A minibinder for an archaeal S-layer family protein

The target is the S-layer family duplication domain-containing protein of Methanosarcinaceae archaeon Ac7, possibly a single domain of it.

Target sequence: MHPPKEFLENNSDLIIYATIQEIQPATWSTADGKMPSDLYHTKMTIGNETETATYEMIKSDSYDIYTDVIFIVDDWAKGNSSNEIKVRFVGGQVGNVVRDDIGFPDPRNLKVGERYLLYLTYYSDAYELRYPNGMETITVKNNP

Starting binder: MSNKLEILKMSIQKIFKMDDHIVLVVDAFGVKRGINYSFEIGFPAPYDVTMEEVRDEVLELAEEAIRAHE

None of these binders has been made or assayed; all structures and outcomes are computed predictions.

The first candidate carries Asn36Asp and Ser38Tyr in the binder's third strand, where the original residues form backbone hydrogen bonds with target Gly47 and Thr45, respectively. For this variant, the predicted strength of binding stays about the same, and the starting design remains the incumbent. Both bonds survive, and Tyr38 now rests against target Gly47. Pairing through the main chain probably leaves these side chains some freedom.

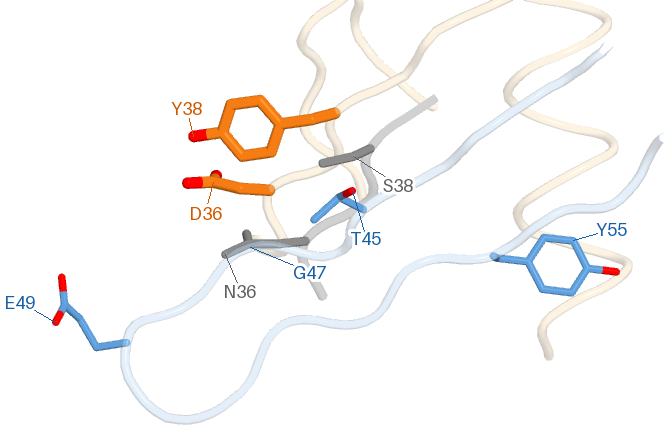
Asn36Asp and Ser38Tyr near target Thr45 and Gly47, with old side chains gray, new ones orange and target residues blue. These views use one predicted model apiece and draw its polar contacts as dashes; the text counts only contacts that most of the models share.

Phe16Tyr alters a first-strand ring nestled among target Trp28, Leu39, Asp64, Ile65, Val97 and Arg99, while Phe39Trp enlarges a third-strand ring lying on target Met44. Given both changes, the binder is expected to bind worse. It shifts position: Tyr16 has no lasting contact, Trp39 meets target Asp100 and Ile102, and binder Lys17 loses its salt bridge to that aspartate. One or both larger side chains may not fit the original arrangement.

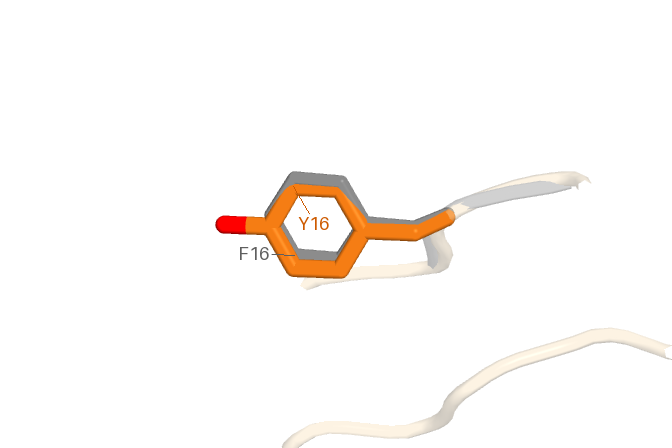
Phe16Tyr, with the old binder laid onto the new pose and no target residue near enough to draw.

Lys17Arg changes a first-strand residue that pairs with target Val98 and forms the bridge to target Asp100, and Phe39Leu replaces the ring on target Met44. In silico, affinity is on par with the incumbent, which stays. The new residues keep these contacts, and binder Ala65 settles against target Thr42. Preserving the positive charge and the hydrophobic character appears sufficient here.

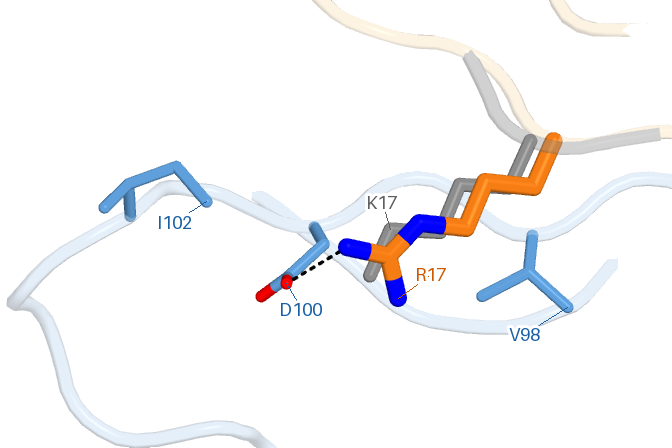
Lys17Arg beside target Val98, Asp100 and Ile102.

Here Gly42Ser and Ile66Val are examined. Binder Gly42, in the third strand, pairs with the backbone of target His41, while Ile66, in the helix, grazes target Met44. Predicted binding is greatly enhanced, and this candidate becomes the incumbent. Ser42 keeps the pairing, adds a hydrogen bond to the backbone of target Leu39, and lies against target Tyr40 and His41. Binder Glu40 gains a salt bridge to target Lys43, while Val66 remains peripheral. A small hydroxyl securing the end of the paired strand is a plausible explanation, although neither change is tried alone.

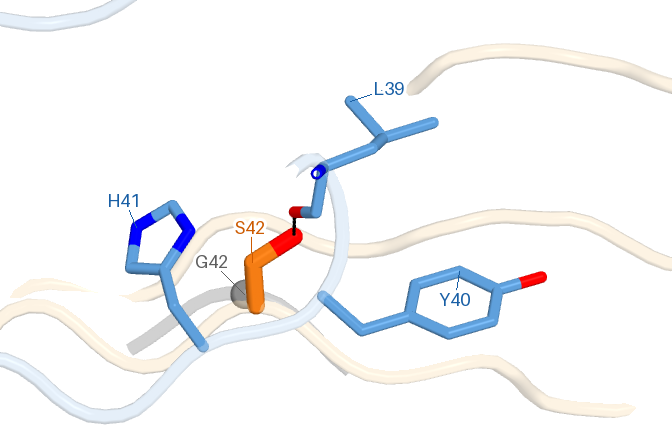
Gly42Ser beside target Leu39, Tyr40 and His41.

Phe39Leu returns with Pro44Lys, at third-strand positions touching target Met44 and Tyr40, respectively. The modelled variant behaves as a weaker binder and is set aside. Both contacts remain, but binder Glu40 loses its bridge to target Lys43 and a hydrogen bond to target Ser62, and binder Lys17 no longer packs against target Val98. Since the leucine is tolerated in an earlier pairing, the loss of proline's rigidity is a possible, unproven cause.

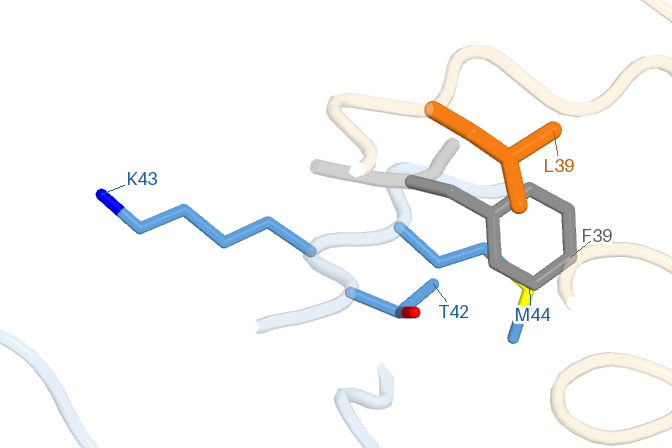
Phe39Leu beside target Thr42, Lys43 and Met44.

Phe16Ser removes the ring from the pocket around target Trp28, and Ser42Leu replaces the serine bonded to target Leu39. For this variant, the computed strength of binding shrinks sharply. Ser16 holds nothing steadily, and Leu42 retains only its backbone pairing. The binder moves, making new contacts with target Tyr40 and Met57 while its Lys14 leaves target Tyr63, Asp64 and Arg99. An emptied pocket and a missing hydrogen bond probably both contribute.

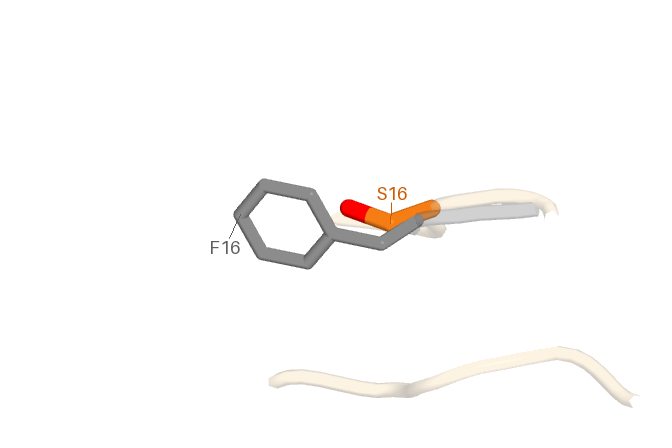
Phe16Ser, with the old binder laid onto the new pose and no target residue within drawing range.

Asn36Pro and Phe43Tyr fall in the third strand, where the asparagine pairs with target Gly47 and the phenylalanine only brushes target Tyr40. Given these changes, the binder is predicted to bind better, and both join Ser42 and Val66 in the new incumbent. Pro36 keeps the backbone bond and also packs against target Gly47, while Tyr43 stays marginal. Proline can still accept a hydrogen bond through its carbonyl, and its ring may steady the strand, but the two contributions cannot be separated.

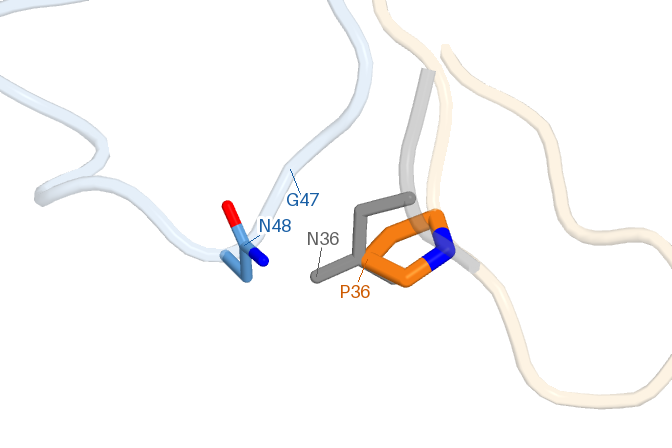
Asn36Pro beside target Gly47 and Asn48.

In the binder's helix, Ala65Met extends a residue that skims target Thr42 and Met44, and Arg67Lys replaces one with no regular target contact. Computed affinity declines relative to the incumbent. Met65 now packs against both target residues, and Lys67 remains uninvolved. The contacts do not explain the decline.

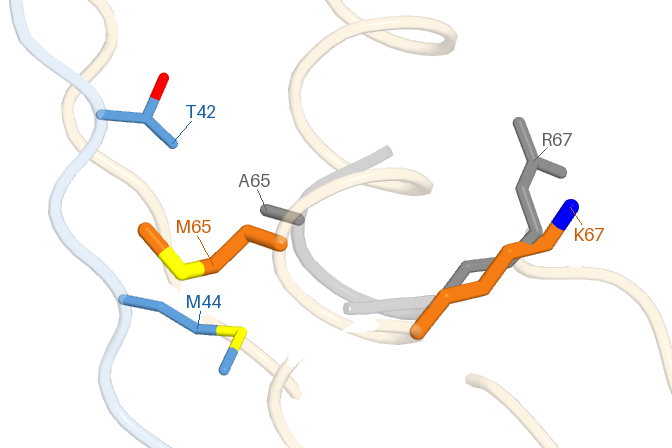
Ala65Met and Arg67Lys, with target Thr42 and Met44.

Next Lys17Tyr and Val23Trp are examined. The lysine pairs with target Val98, and the valine, in the second strand, sits against target Leu39 and Tyr40. Predicted binding is greatly diminished. Both new residues keep those partners, and binder Tyr43 closes on target Tyr40. However, binder His21 loses its hydrogen bond to that target tyrosine, and binder Glu40 stops packing against target His41. The bulky tryptophan may disturb its neighbors, though the lost lysine charge could also matter.

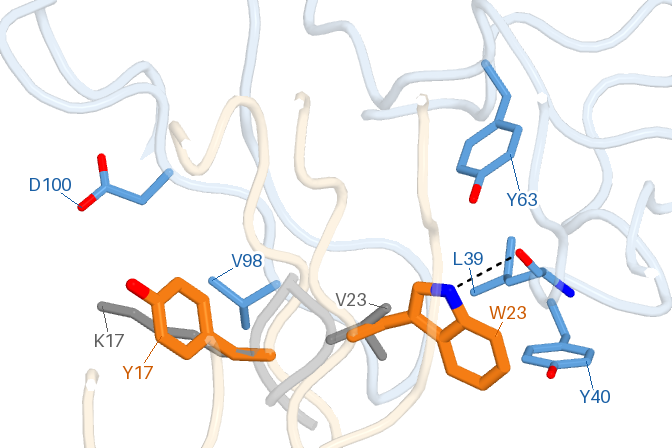
Lys17Tyr and Val23Trp, with target Leu39, Tyr40, Val98 and Asp100.

Phe16Asp and Tyr37Lys replace the pocket ring and a third-strand ring that covers target Met44 and Ile46. In the prediction, this variant behaves as a severely compromised binder. It cannot be placed reliably on the target, so its contacts are unknown. Both changes bring charge to largely nonpolar surfaces, where shedding water is likely to be costly.

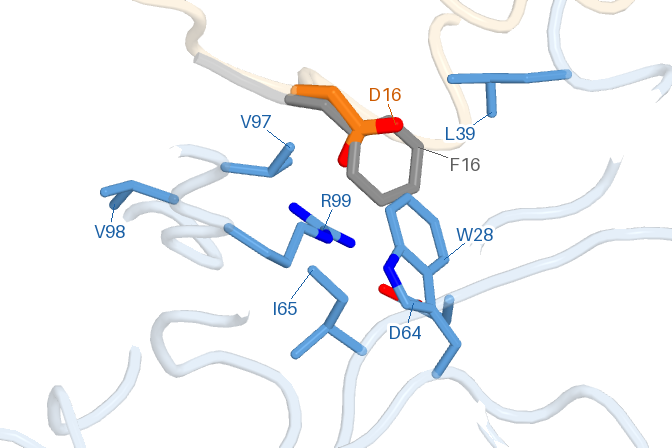
Phe16Asp laid onto the earlier pose, among target Trp28, Leu39, Asp64, Ile65 and Val97.

Phe16Asp is then paired with Phe39His, altering the rings in the pocket and on target Met44. For this variant, the predicted strength of binding falls steeply, and no dependable arrangement emerges. Aspartate would underfill the pocket and might repel target Asp64, while histidine would offer the methionine a more polar partner.

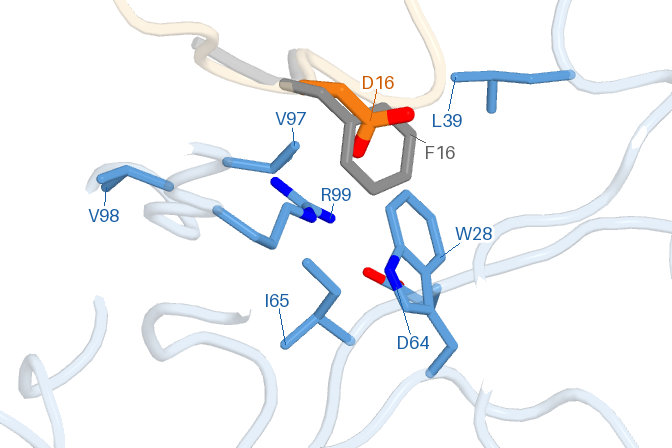
Phe16Asp in this candidate, laid onto the earlier pose near target Trp28, Asp64 and Arg99.

Lys14Gln and Glu40Tyr each remove a charge. Binder Lys14, in the first strand, forms a salt bridge with target Asp64, bonds to the backbone of target Tyr63 and lies against target Arg99. Binder Glu40, in the third, hydrogen-bonds to target His41, pairs with target Lys43 and packs against both. Given these changes, the binder is expected to bind far worse. Its position is uncertain, and disruption of either polar network could be responsible.

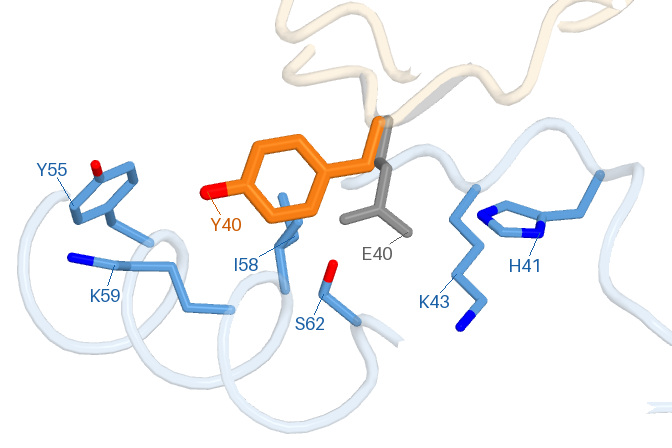
Glu40Tyr laid onto the earlier pose, near target His41, Lys43 and Ile58.

Asp27Phe changes a second-strand residue in glancing contact with target Tyr55, and Glu40Gln neutralizes the acid beside target His41 and Lys43. In silico, affinity drops far below the incumbent's, with no trustworthy structure of the complex. Glutamine nearly matches glutamate in shape, so charge may matter, but the added phenylalanine is another possible cause.

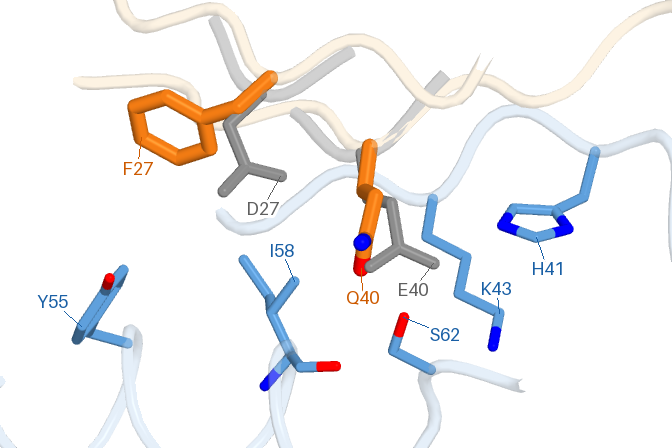
Glu40Gln and Asp27Phe laid onto the earlier pose, with target His41, Lys43 and Tyr55.

Here Lys14His and Phe16Ser are examined, replacing the salt-bridge partner of target Asp64 and the nearby pocket ring. Modelled binding is much diminished, and the binder finds no convincing placement. Histidine is shorter than lysine and mostly neutral, and serine is too small to fill the pocket, so the first strand probably loses two holds at once.

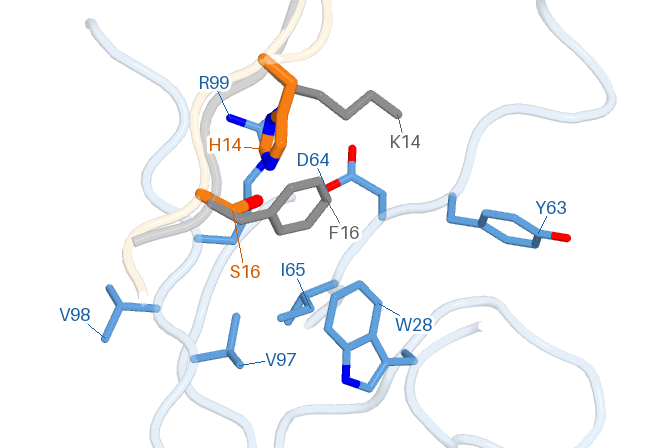
Phe16Ser and Lys14His laid onto the earlier pose, with target Trp28, Tyr63, Asp64 and Arg99.

Glu40Gln, at the contact with target His41 and Lys43, is combined with Leu61Val, at a helix position that just reaches target Thr42. The variant behaves as a far weaker binder in the calculation. Gln40 keeps the hydrogen bonds to both target residues and adds contacts with target Ile58, but no longer packs against target Lys43. Val61 packs against target Thr42, which binder Ile41 releases. So large a loss with similar contacts again hints that the negative charge matters, though the helix change may share responsibility.

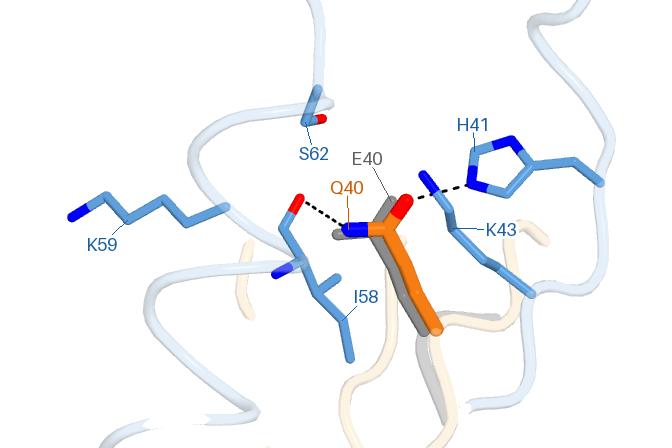
Glu40Gln beside target His41, Lys43 and Ile58.

Phe16Gln substitutes an amide for the pocket ring, and Ala65Lys lengthens the helix residue at the edge of target Thr42 and Met44. For this variant, the expected strength of binding shrinks greatly, and its contacts cannot be assigned. Glutamine probably suits the pocket poorly, and lysine may crowd a site where methionine also accompanies a decline.

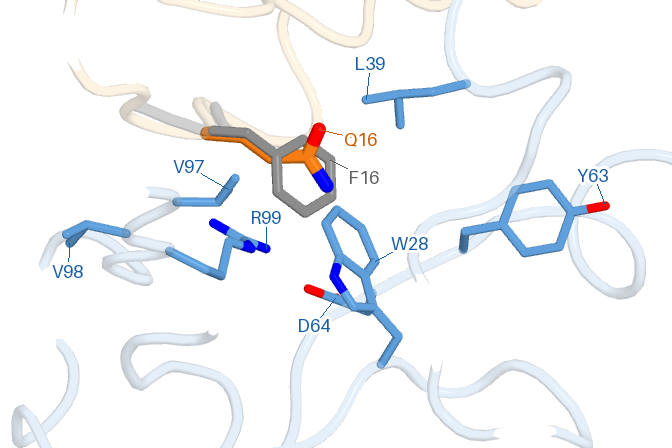
Phe16Gln laid onto the earlier pose, among target Trp28, Leu39, Asp64 and Val97.

Asp27Ala and Glu40Leu remove two acids, one at the fringe of target Tyr55 and one engaging target His41 and Lys43. Given both, the binder is predicted to bind far worse, and its placement is unresolved. Leucine supplies neither a charge nor a side-chain hydrogen bond, which may explain the result, although a role for binder Asp27 cannot be excluded.

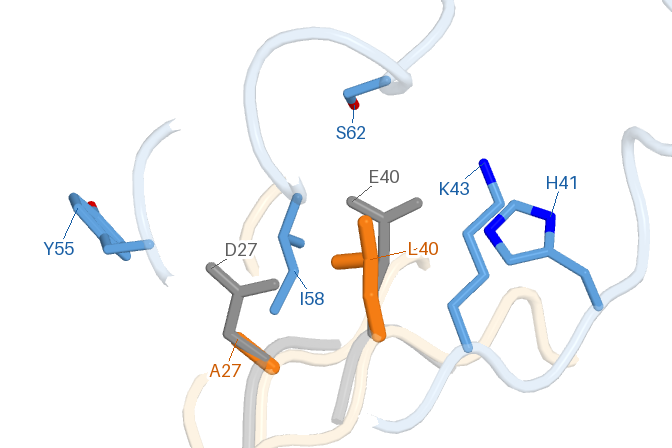
Glu40Leu and Asp27Ala laid onto the earlier pose, with target His41, Lys43 and Tyr55.

The best design overall is the incumbent carrying Asn36Pro, Gly42Ser, Phe43Tyr and Ile66Val. It is predicted to bind far better than the starting design, and its interface is modelled with confidence.

Final binder: MSNKLEILKMSIQKIFKMDDHIVLVVDAFGVKRGIPYSFEISYPAPYDVTMEEVRDEVLELAEEAVRAHE

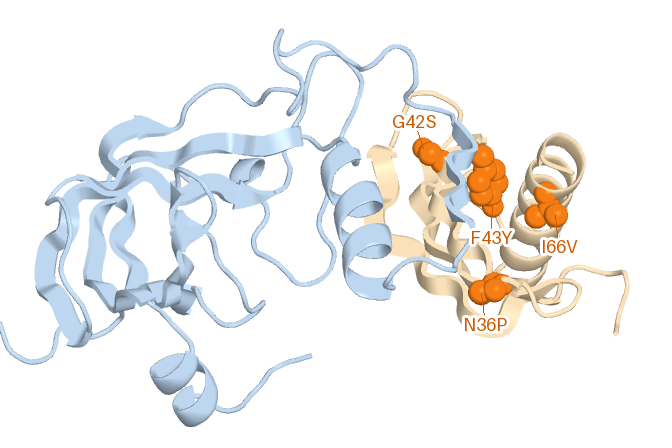
The final complex, with the target pale blue, the binder pale orange and the side chains that differ from the start as orange spheres.

The predictions favor a binder that pairs its third strand with the target backbone from His41 to Gly47 and anchors its first strand at the pocket around target Trp28. That pocket appears to want phenylalanine at binder position 16, supported by Lys14 opposite target Asp64 and by lysine or arginine at 17. Along the binder's third strand, the favored residues are a glutamate at 40, a small hydrogen-bonding serine at 42, and prolines at 36 and 44. Binder Tyr37 and a hydrophobic residue at 39 cover target Met44, while a compact Val23 meets target Leu39 and Tyr40.

The predictions disfavor polar replacements at binder position 16, even tyrosine, along with loss of charge at 14 or 40, lysine at 37 or 44, and added bulk at 23, 42 or 65. Because every change comes paired with another, these preferences are inferences, firmest for Phe16 and Glu40, where varied replacements all accompany weaker predicted binding.